Computed Mutations in a 64-Residue Minibinder against an Odorant-Binding Protein

Target, an odorant-binding protein from Aphidius gifuensis: MITHGLFVQPEITHIDYQNVELENLLKTKIEYIEVKAYLKSMLLMEEGEKSHGLGKIVDHKENYVLVKIVNYPKEDERLKIGVAVKMRGVIYDDQIPIFQVKDMDDVDVLEEKTLPISQVRKSFQRLSAVVKRQKIDNENDDI
Starting minibinder: NKLSEKERRTAIATVYLMIDRLLDVRDSVRRKFAGMGKILEAGLSTVRSTFKTYMEILRILEAQ

Structure prediction before any mutation:
Amino acid sequence: MITHGLFVQPEITHIDYQNVELENLLKTKIEYIEVKAYLKSMLLMEEGEKSHGLGKIVDHKENYVLVKIVNYPKEDERLKIGVAVKMRGVIYDDQIPIFQVKDMDDVDVLEEKTLPISQVRKSFQRLSAVVKRQKIDNENDDI
Amino acid sequence: NKLSEKERRTAIATVYLMIDRLLDVRDSVRRKFAGMGKILEAGLSTVRSTFKTYMEILRILEAQ
Repeated sequence: MITHGLFVQPEITHIDYQNVELENLLKTKIEYIEVKAYLKSMLLMEEGEKSHGLGKIVDHKENYVLVKIVNYPKEDERLKIGVAVKMRGVIYDDQIPIFQVKDMDDVDVLEEKTLPISQVRKSFQRLSAVVKRQKIDNENDDI
Repeated sequence: NKLSEKERRTAIATVYLMIDRLLDVRDSVRRKFAGMGKILEAGLSTVRSTFKTYMEILRILEAQ
């Protein structure tokens, strides 16, 4: 609806998210990121009056990153292991990368696309800014 | 009481690494004990309790 001079429209605020591949989250200078990935896990955690989602998303190249959904008041049944998602958020990398998403409004669930669970479980390479010595590290854990 | 800002951030990151591993432990418990009733319940209860502990530590660290 277009009106001539009748009403000053309120300010519109929006954030333009740019697509970044999961493997590039720590290499990019892009601040507001949309990432396409597959869900590995999501756990609802209550903390006082707030509830967070803590989980992992993976790609098809065996990479994963931790995800925090800051406002996650209840389990979302669409978030099944292997389902394709697009998540909008900010990467927080202070020694361990965490992709922070405000709430489920910034998550698109693409229920028709899935990654097989066996492939999801192979995605154990955590993104890291520090990749100096990882191949000869201790072999006692199955990380 | 005298954690530097860097030490505080390192502690927070360490707790997130523990959460990272605990998410995988939860998935393993679900898979290994599927259909085992009380054993599964006990395993998931232990995981949940551990998550609560980690979240409390995070709350303390993030409150300064």

The site on the target combined a loop (Ser41 to Glu46, with His52 nearby), strand residues Leu54 to Lys56, Tyr64, Leu66, Lys68 and Ile98, a second loop (Asp94 to Ile96), and two arginines, Arg121 and Arg126. It was therefore greasy in places and strongly charged in others. The binder met it with two helices. On helix 1, binder Arg9 and Thr10 faced the Asp94 loop, Tyr16, Leu17 and Ile19 lay over the strands, Asp20 and Asp24 reached basic residues, and Leu23 and Arg26 approached the Met42 loop. On helix 2, Phe51 and Met55 covered Leu43, Met45 and Leu54. No binding was measured for this account: the structures and the outcomes alike are computed. Each candidate was compared with the running best, which at first was the starting design.

1. The first candidate carried Asp20→Glu on helix 1, and its modelled interaction was weaker, so the running best stood. Asp20 had bridged target Lys56 and Arg126, hydrogen-bonded to Tyr64 and packed on Lys56, Tyr64 and Leu66. Glu20 kept all of this except the salt bridge to Lys56. The charge was unchanged, so the longer side chain was perhaps a poorer fit.

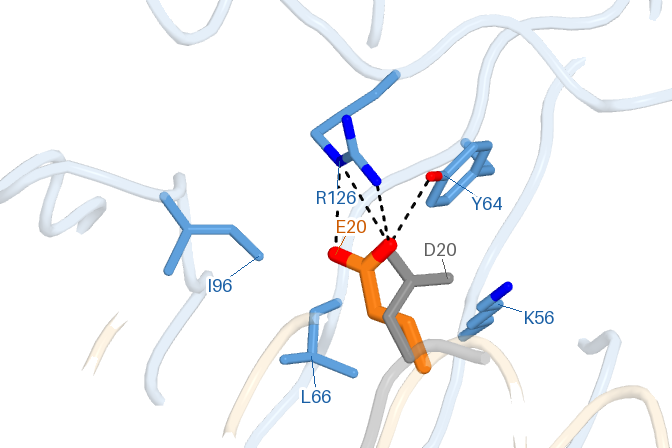
Close-up of Asp20→Glu with target residues Lys56, Tyr64, Leu66, Ile96 and Arg126; the old side chain is gray, the new one orange and the target's residues blue. Each close-up shows one of several predicted models, with close polar atoms joined by dashes; the text goes by what most predictions agree on, which may be fewer bonds.

2. Next came Tyr16→Ser, and the predicted interaction became far weaker; the mutation was dropped. Tyr16 had packed on target Ile98 and hydrogen-bonded to Lys68, whereas the serine variant gave no reliable pose from which contacts could be read. Serine is small and has no aromatic ring, so it probably could not fill the space over the strands.

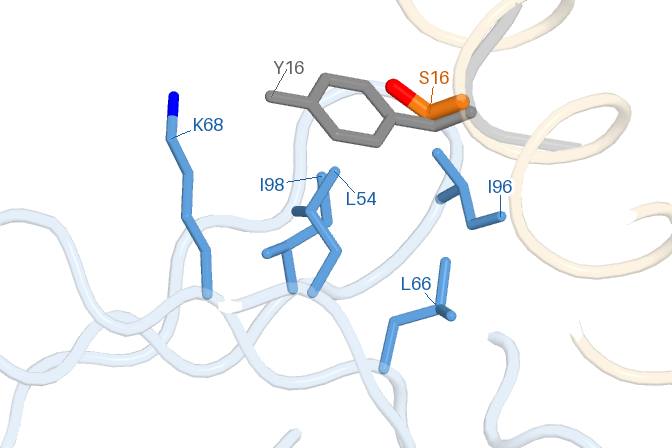
Close-up of Tyr16→Ser, the variant laid onto the earlier design's pose, with target residues Leu54, Leu66, Lys68, Ile96 and Ile98.

3. Met55→Trp, on helix 2, left the modelled interaction about as strong as before and was not carried forward. Met55 had packed on target Met45 and Leu54. Trp55 held both and added Glu47, through packing and a hydrogen bond, and His52. Elsewhere, binder Leu23 lost its packing on Leu43, which may have offset the larger aromatic surface.

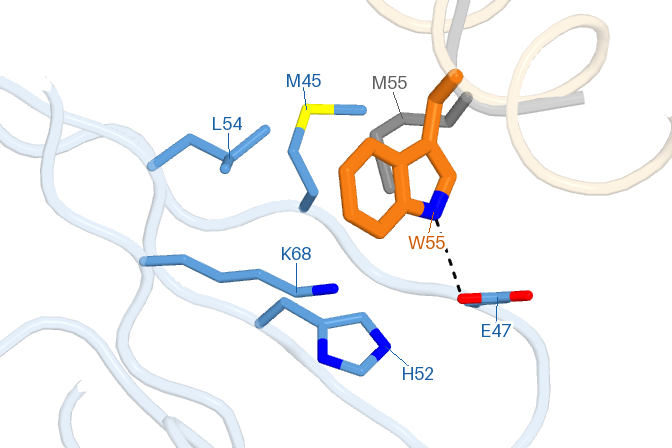
Close-up of Met55→Trp with target residues Met45, Glu47, His52, Leu54 and Lys68.

4. The candidate with Arg9→Lys/Asp20→Gln was predicted to interact far more weakly, and the running best was kept. Arg9 had paired with target Asp94; Lys9 had no lasting contact. Gln20 left Lys56, Tyr64, Leu66 and Arg126 for Met45, Glu47 and His52, in a different pose. The uncharged glutamine could not form Asp20's salt bridges, but the two mutations came together and their shares cannot be separated.

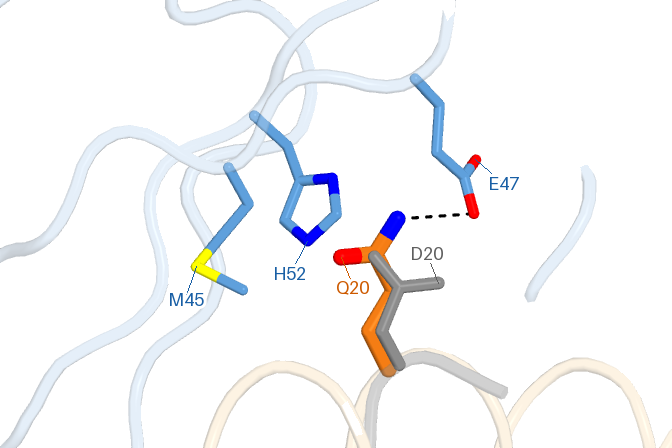
Close-up of Asp20→Gln, the old binder laid onto the new pose, with target residues Met45, Glu47 and His52.

5. With Ala13→Tyr/Ile19→Met, the modelled interaction was essentially unchanged, and neither mutation was adopted. Ala13 had only grazed the Asp94 loop, while Tyr13 packed on target Ile96 and Pro97. Met19 kept Ile19's packing on Leu54. Binder Arg9 gained a salt bridge to Asp93 and Ile12 packed on Ile96, but Thr10 lost its hydrogen bond to Gln95, Leu17 its packing on Ile96, and Asp24 its salt bridge to Lys40. The gains and losses plausibly cancelled.

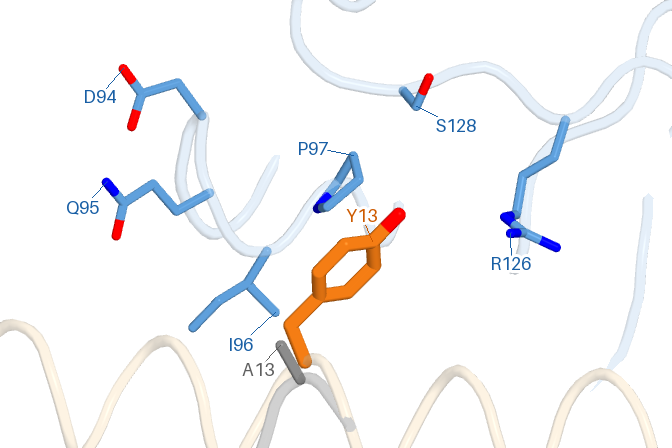
Close-up of Ala13→Tyr with target residues Asp94, Gln95, Ile96, Pro97, Arg126 and Ser128.

6. Asp20→Ser produced no clear change in predicted strength, and the running best stayed in place. Ser20 lost the salt bridges to target Lys56 and Arg126 and the contacts with Tyr64 and Leu66, keeping only hydrogen bonds to Lys56. The pose shifted: binder Arg9 gained contacts with Asp93 and Gln95, and Ile12 with Ile96, while those of Thr10, Leu17 and Ile19 with Gln95, Ile96 and Leu54 were lost. The new contacts may have compensated, so the negative charge at position 20 did not look indispensable.

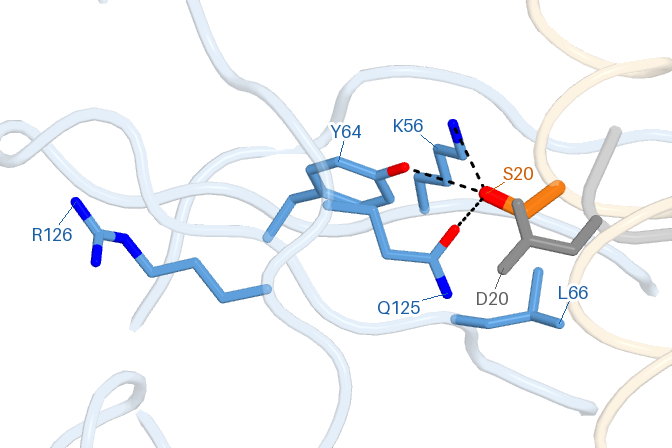
Close-up of Asp20→Ser with target residues Lys56, Tyr64, Leu66, Gln125 and Arg126.

7. Asp20→Thr was also tried, and here the modelled interaction was far weaker; the mutation was rejected. No dependable pose emerged, so the fate of Asp20's contacts with target Lys56, Tyr64, Leu66 and Arg126 could not be followed. Threonine lacks the charge, but so does serine, which had held level. Its extra bulk over serine may have mattered, though the contacts cannot show it.

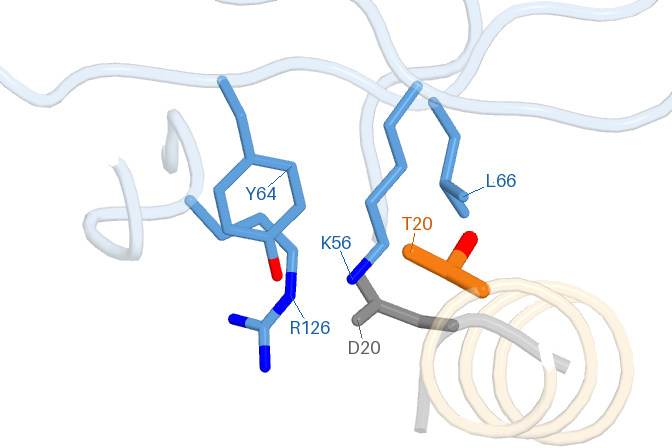
Close-up of Asp20→Thr, the variant laid onto the earlier design's pose, with target residues Lys56, Tyr64, Leu66 and Arg126.

8. Leu23→Trp, one turn further along helix 1, made the predicted interaction far weaker, and leucine was retained. Leu23 had packed on target Leu43, Gly55 and Lys56. The tryptophan variant yielded no trustworthy pose, so there were no new contacts to compare. Tryptophan is much larger than leucine and was possibly too bulky for this spot.

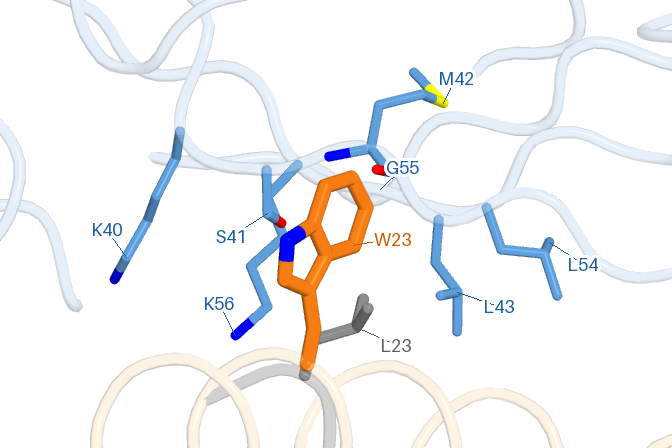
Close-up of Leu23→Trp, the variant laid onto the earlier design's pose, with target residues Lys40, Ser41, Met42, Leu43, Leu54, Gly55 and Lys56.

9. Asp27→Ala gave a stronger modelled interaction and became part of the running best. Asp27 had only grazed target Lys40 and Ser41, and Ala27 had no steady contact at all. Binder Leu23 even lost its packing on Leu43. The contacts therefore do not explain the gain.

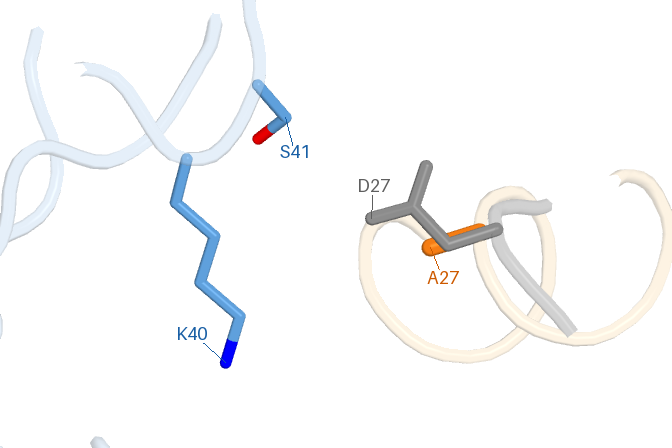
Close-up of Asp27→Ala with target residues Lys40 and Ser41.

10. Arg26→Gln/Leu40→Glu, added to that design, strengthened the predicted interaction again, and both mutations were carried forward. Arg26 had packed on target Leu43; Gln26 instead hydrogen-bonded to the backbone of Met42 and packed on Leu44. Binder Leu22 and Leu23 now packed on Leu44, and Tyr16 on Leu54, while Asp24 lost Lys40 and Phe51 lost Leu43. Position 40 touched nothing on the target before or after. Glutamine's polar side chain suits a loop backbone, but the two mutations were not tested apart.

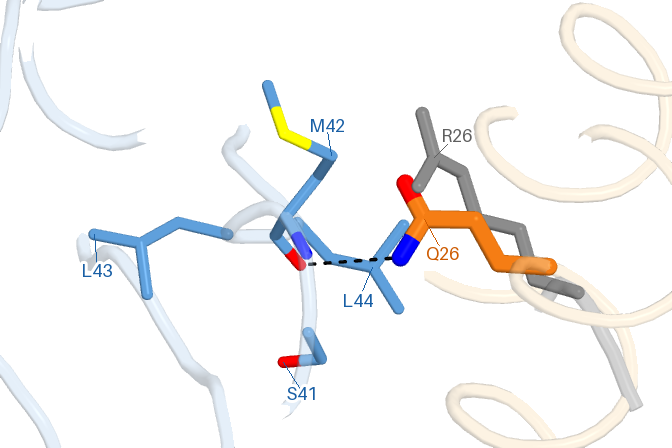
Close-up of Arg26→Gln with target residues Ser41, Met42, Leu43 and Leu44.

11. The following candidate, Gln26→Trp/Met55→Leu, had a far weaker modelled interaction and was set aside. Trp26 packed on target Met42 and Leu43 but gave up the hydrogen bond to the Met42 backbone. Leu55 packed on Met45 and Leu54 instead of Glu46 and His52. The pose shifted, and binder Tyr16 lost both Leu54 and Lys68, a likely part of the cost. Which mutation was responsible remains open.

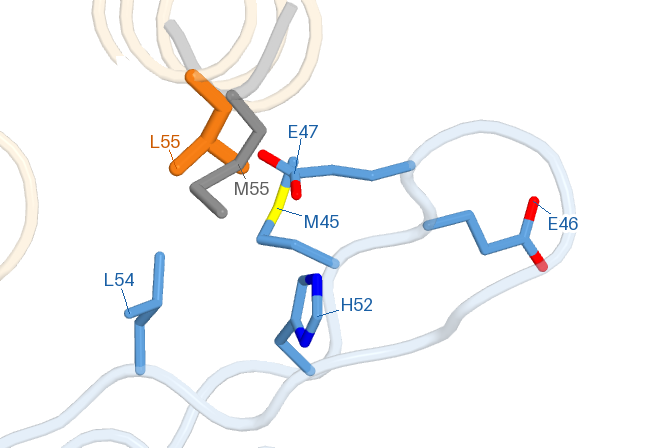
Close-up of Met55→Leu with target residues Met45, Glu46, Glu47, His52 and Leu54.

12. Asn1→Gln, at the binder's start, made no real difference to the predicted interaction, and asparagine stayed. Neither side chain had a steady contact with the target. Both are polar and uncharged, so a neutral result is unsurprising.

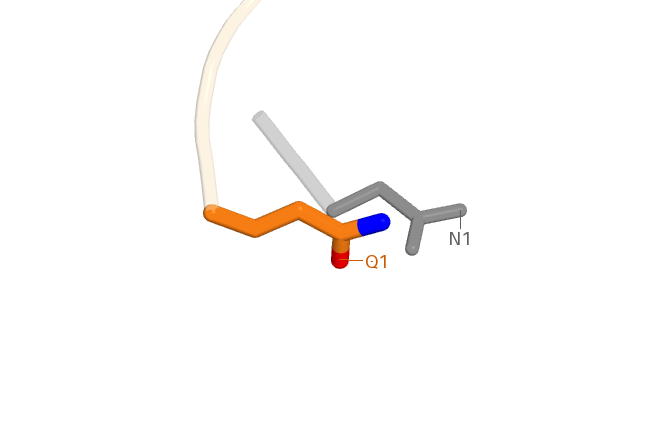
Close-up of Asn1→Gln, with no target residue close enough to be drawn.

13. Arg9→Thr/Phe51→Asn weakened the modelled interaction greatly, and the running best was unchanged. Arg9 lost its salt bridge to target Asp94, with Thr9 only brushing Gln95. Phe51 had packed on Leu44, Met45, Glu46 and Leu54; Asn51 reached only Leu43 and Met45. Binder Thr10 and Tyr16 also lost their hydrogen bonds to Gln95 and Lys68. Losing a charge and an aromatic ring could each have contributed, and this candidate cannot divide the blame.

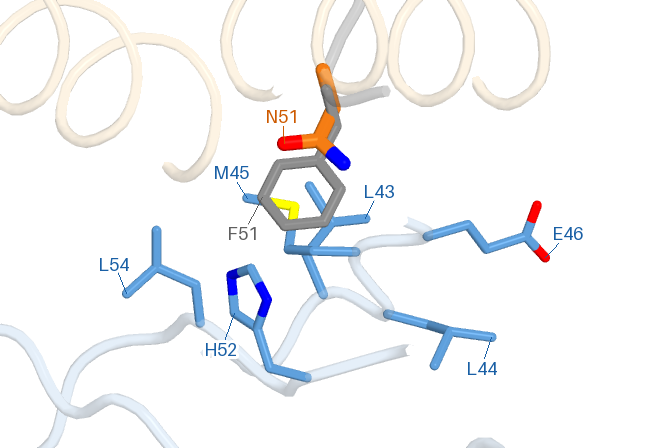
Close-up of Phe51→Asn with target residues Leu43, Leu44, Met45, Glu46, His52 and Leu54.

14. Thr10→Asn/Ala27→Asp came out level with the running best in predicted strength, and was not adopted. Asn10 preserved the hydrogen bond to target Gln95, as another small polar residue might. Asp27, now restored, formed a salt bridge to Arg121, yet this brought no visible benefit.

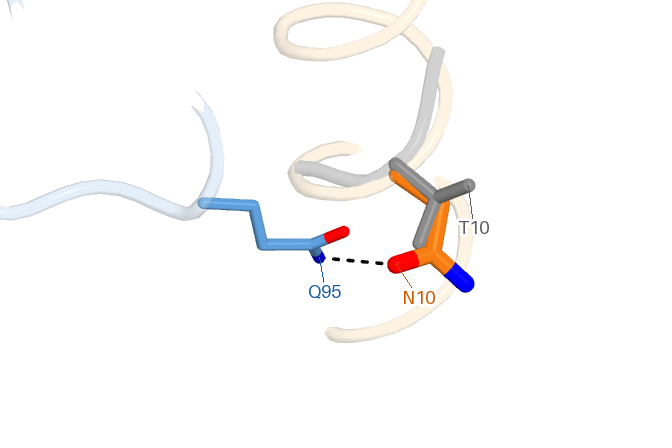
Close-up of Thr10→Asn with target residue Gln95.

15. In Asn1→Gln/Ala27→Asp, the aspartate was paired with the mutation at the binder's start, and the modelled interaction again barely moved; the running best remained. Gln1 touched nothing on the target. Asp27 once more bridged Arg121, an attraction between opposite charges that apparently added little overall.

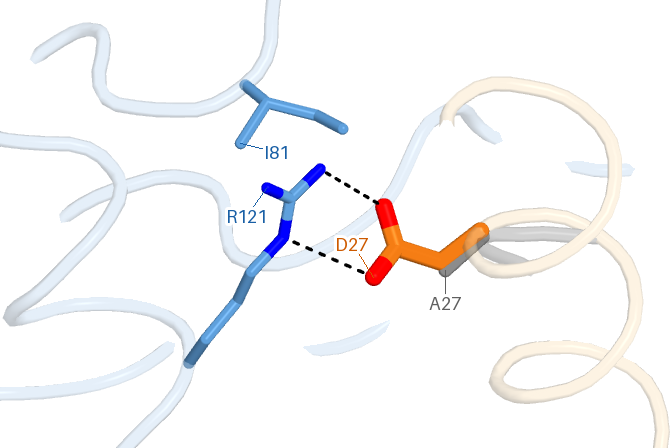
Close-up of Ala27→Asp with target residues Ile81 and Arg121.

16. Ser28→Ala had no appreciable effect on the predicted interaction, and serine was kept. Neither residue held a steady contact with the target, so the loss of one hydroxyl group there probably cost nothing at the interface.

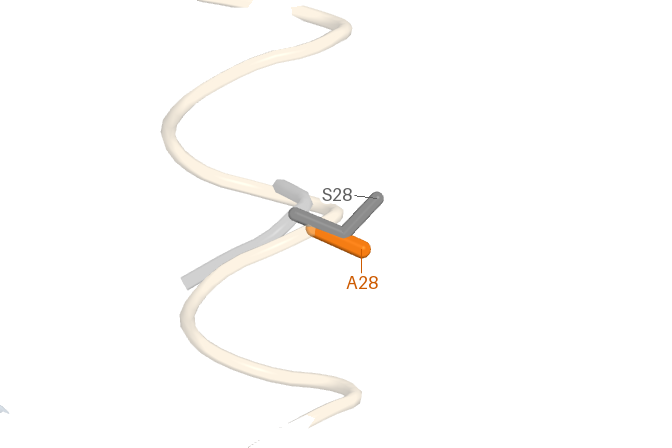
Close-up of Ser28→Ala, with no target residue close enough to be drawn.

17. Lys6→Glu/Arg21→Lys likewise left the modelled interaction about equal, and neither mutation was taken up. Position 6 reversed its charge and position 21 kept its own, but none of the four side chains made steady contact with the target. That distance probably explains the tolerance.

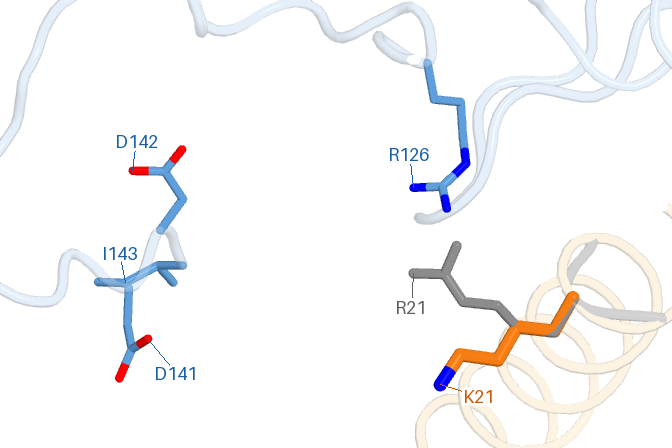
Close-up of Arg21→Lys with target residues Arg126, Asp141, Asp142 and Ile143.

18. Phe51→Gln, tested alone, made the predicted interaction far weaker, and phenylalanine was retained. Gln51 hydrogen-bonded to the backbone of target Leu44 and still packed on Met45, but lost Phe51's packing on Leu44, Glu46 and Leu54. Binder Tyr16, Leu22 and Leu23 also let go of Leu54 or Leu44. A polar side chain was probably a poor substitute for an aromatic one on this largely greasy patch.

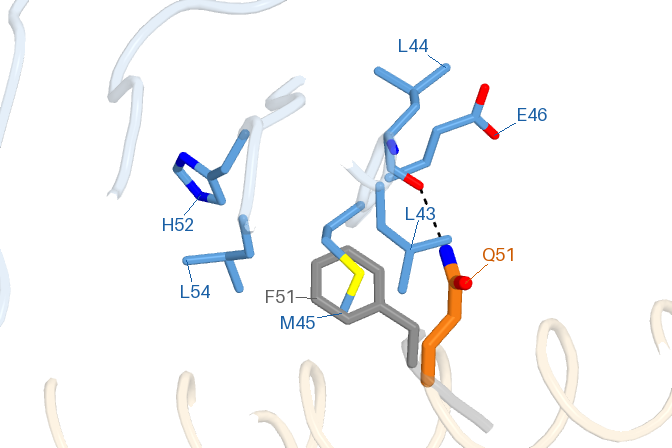
Close-up of Phe51→Gln with target residues Leu43, Leu44, Met45, Glu46, His52 and Leu54.

The overall best was thus the starting design with Asp27→Ala, Arg26→Gln and Leu40→Glu, and its modelled interaction was far stronger than that of the start.

Final minibinder: NKLSEKERRTAIATVYLMIDRLLDVQASVRRKFAGMGKIEEAGLSTVRSTFKTYMEILRILEAQ

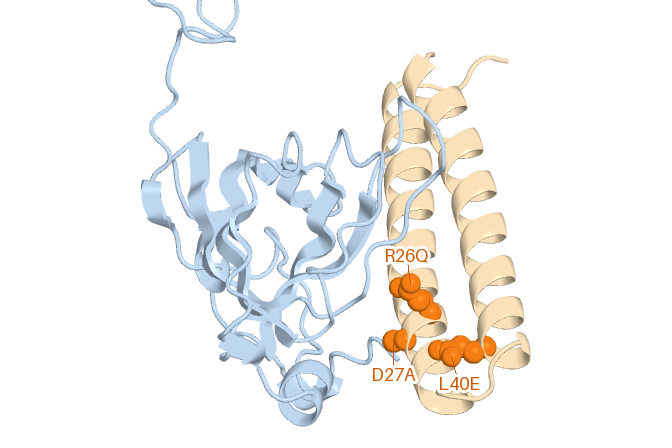
The whole final complex, with the target pale blue, the binder pale orange and the side chains that differ from the start shown as orange spheres.

The predictions favored a binder that matched this target's mixture of greasy and charged surface. Binder position 51 called for a large aromatic residue over Leu44, Met45 and Leu54; glutamine failed there alone, and asparagine failed alongside a change at position 9. Position 16 favored tyrosine, which packed on Leu54 and Ile98 and hydrogen-bonded to Lys68, over small serine. Position 23 favored leucine over bulky tryptophan.

At position 20, aspartate remained the safest choice beside Lys56, Tyr64 and Arg126. Serine was predicted to equal it, glutamate was weaker and threonine much weaker, so charge alone does not settle the matter. Arginine at position 9 suited acidic Asp94, though its replacements were tested only with other changes. A small polar residue at position 10 could serve Gln95. Glutamine at position 26 suited the Met42 backbone, but its gain was shared with Leu40→Glu. Position 55 accepted methionine or tryptophan in the starting design, while leucine there was tried only beside Trp26, in a candidate that fared badly.

Alanine at position 27 helped when introduced, for reasons the contacts do not reveal, and restoring aspartate later, always with a second mutation, changed little. Positions 1, 6, 21 and 28 lay away from the target and tolerated the changes tried. The main things to avoid, on these predictions, are polar replacements for Phe51, the loss of Tyr16's ring, and added bulk at position 23.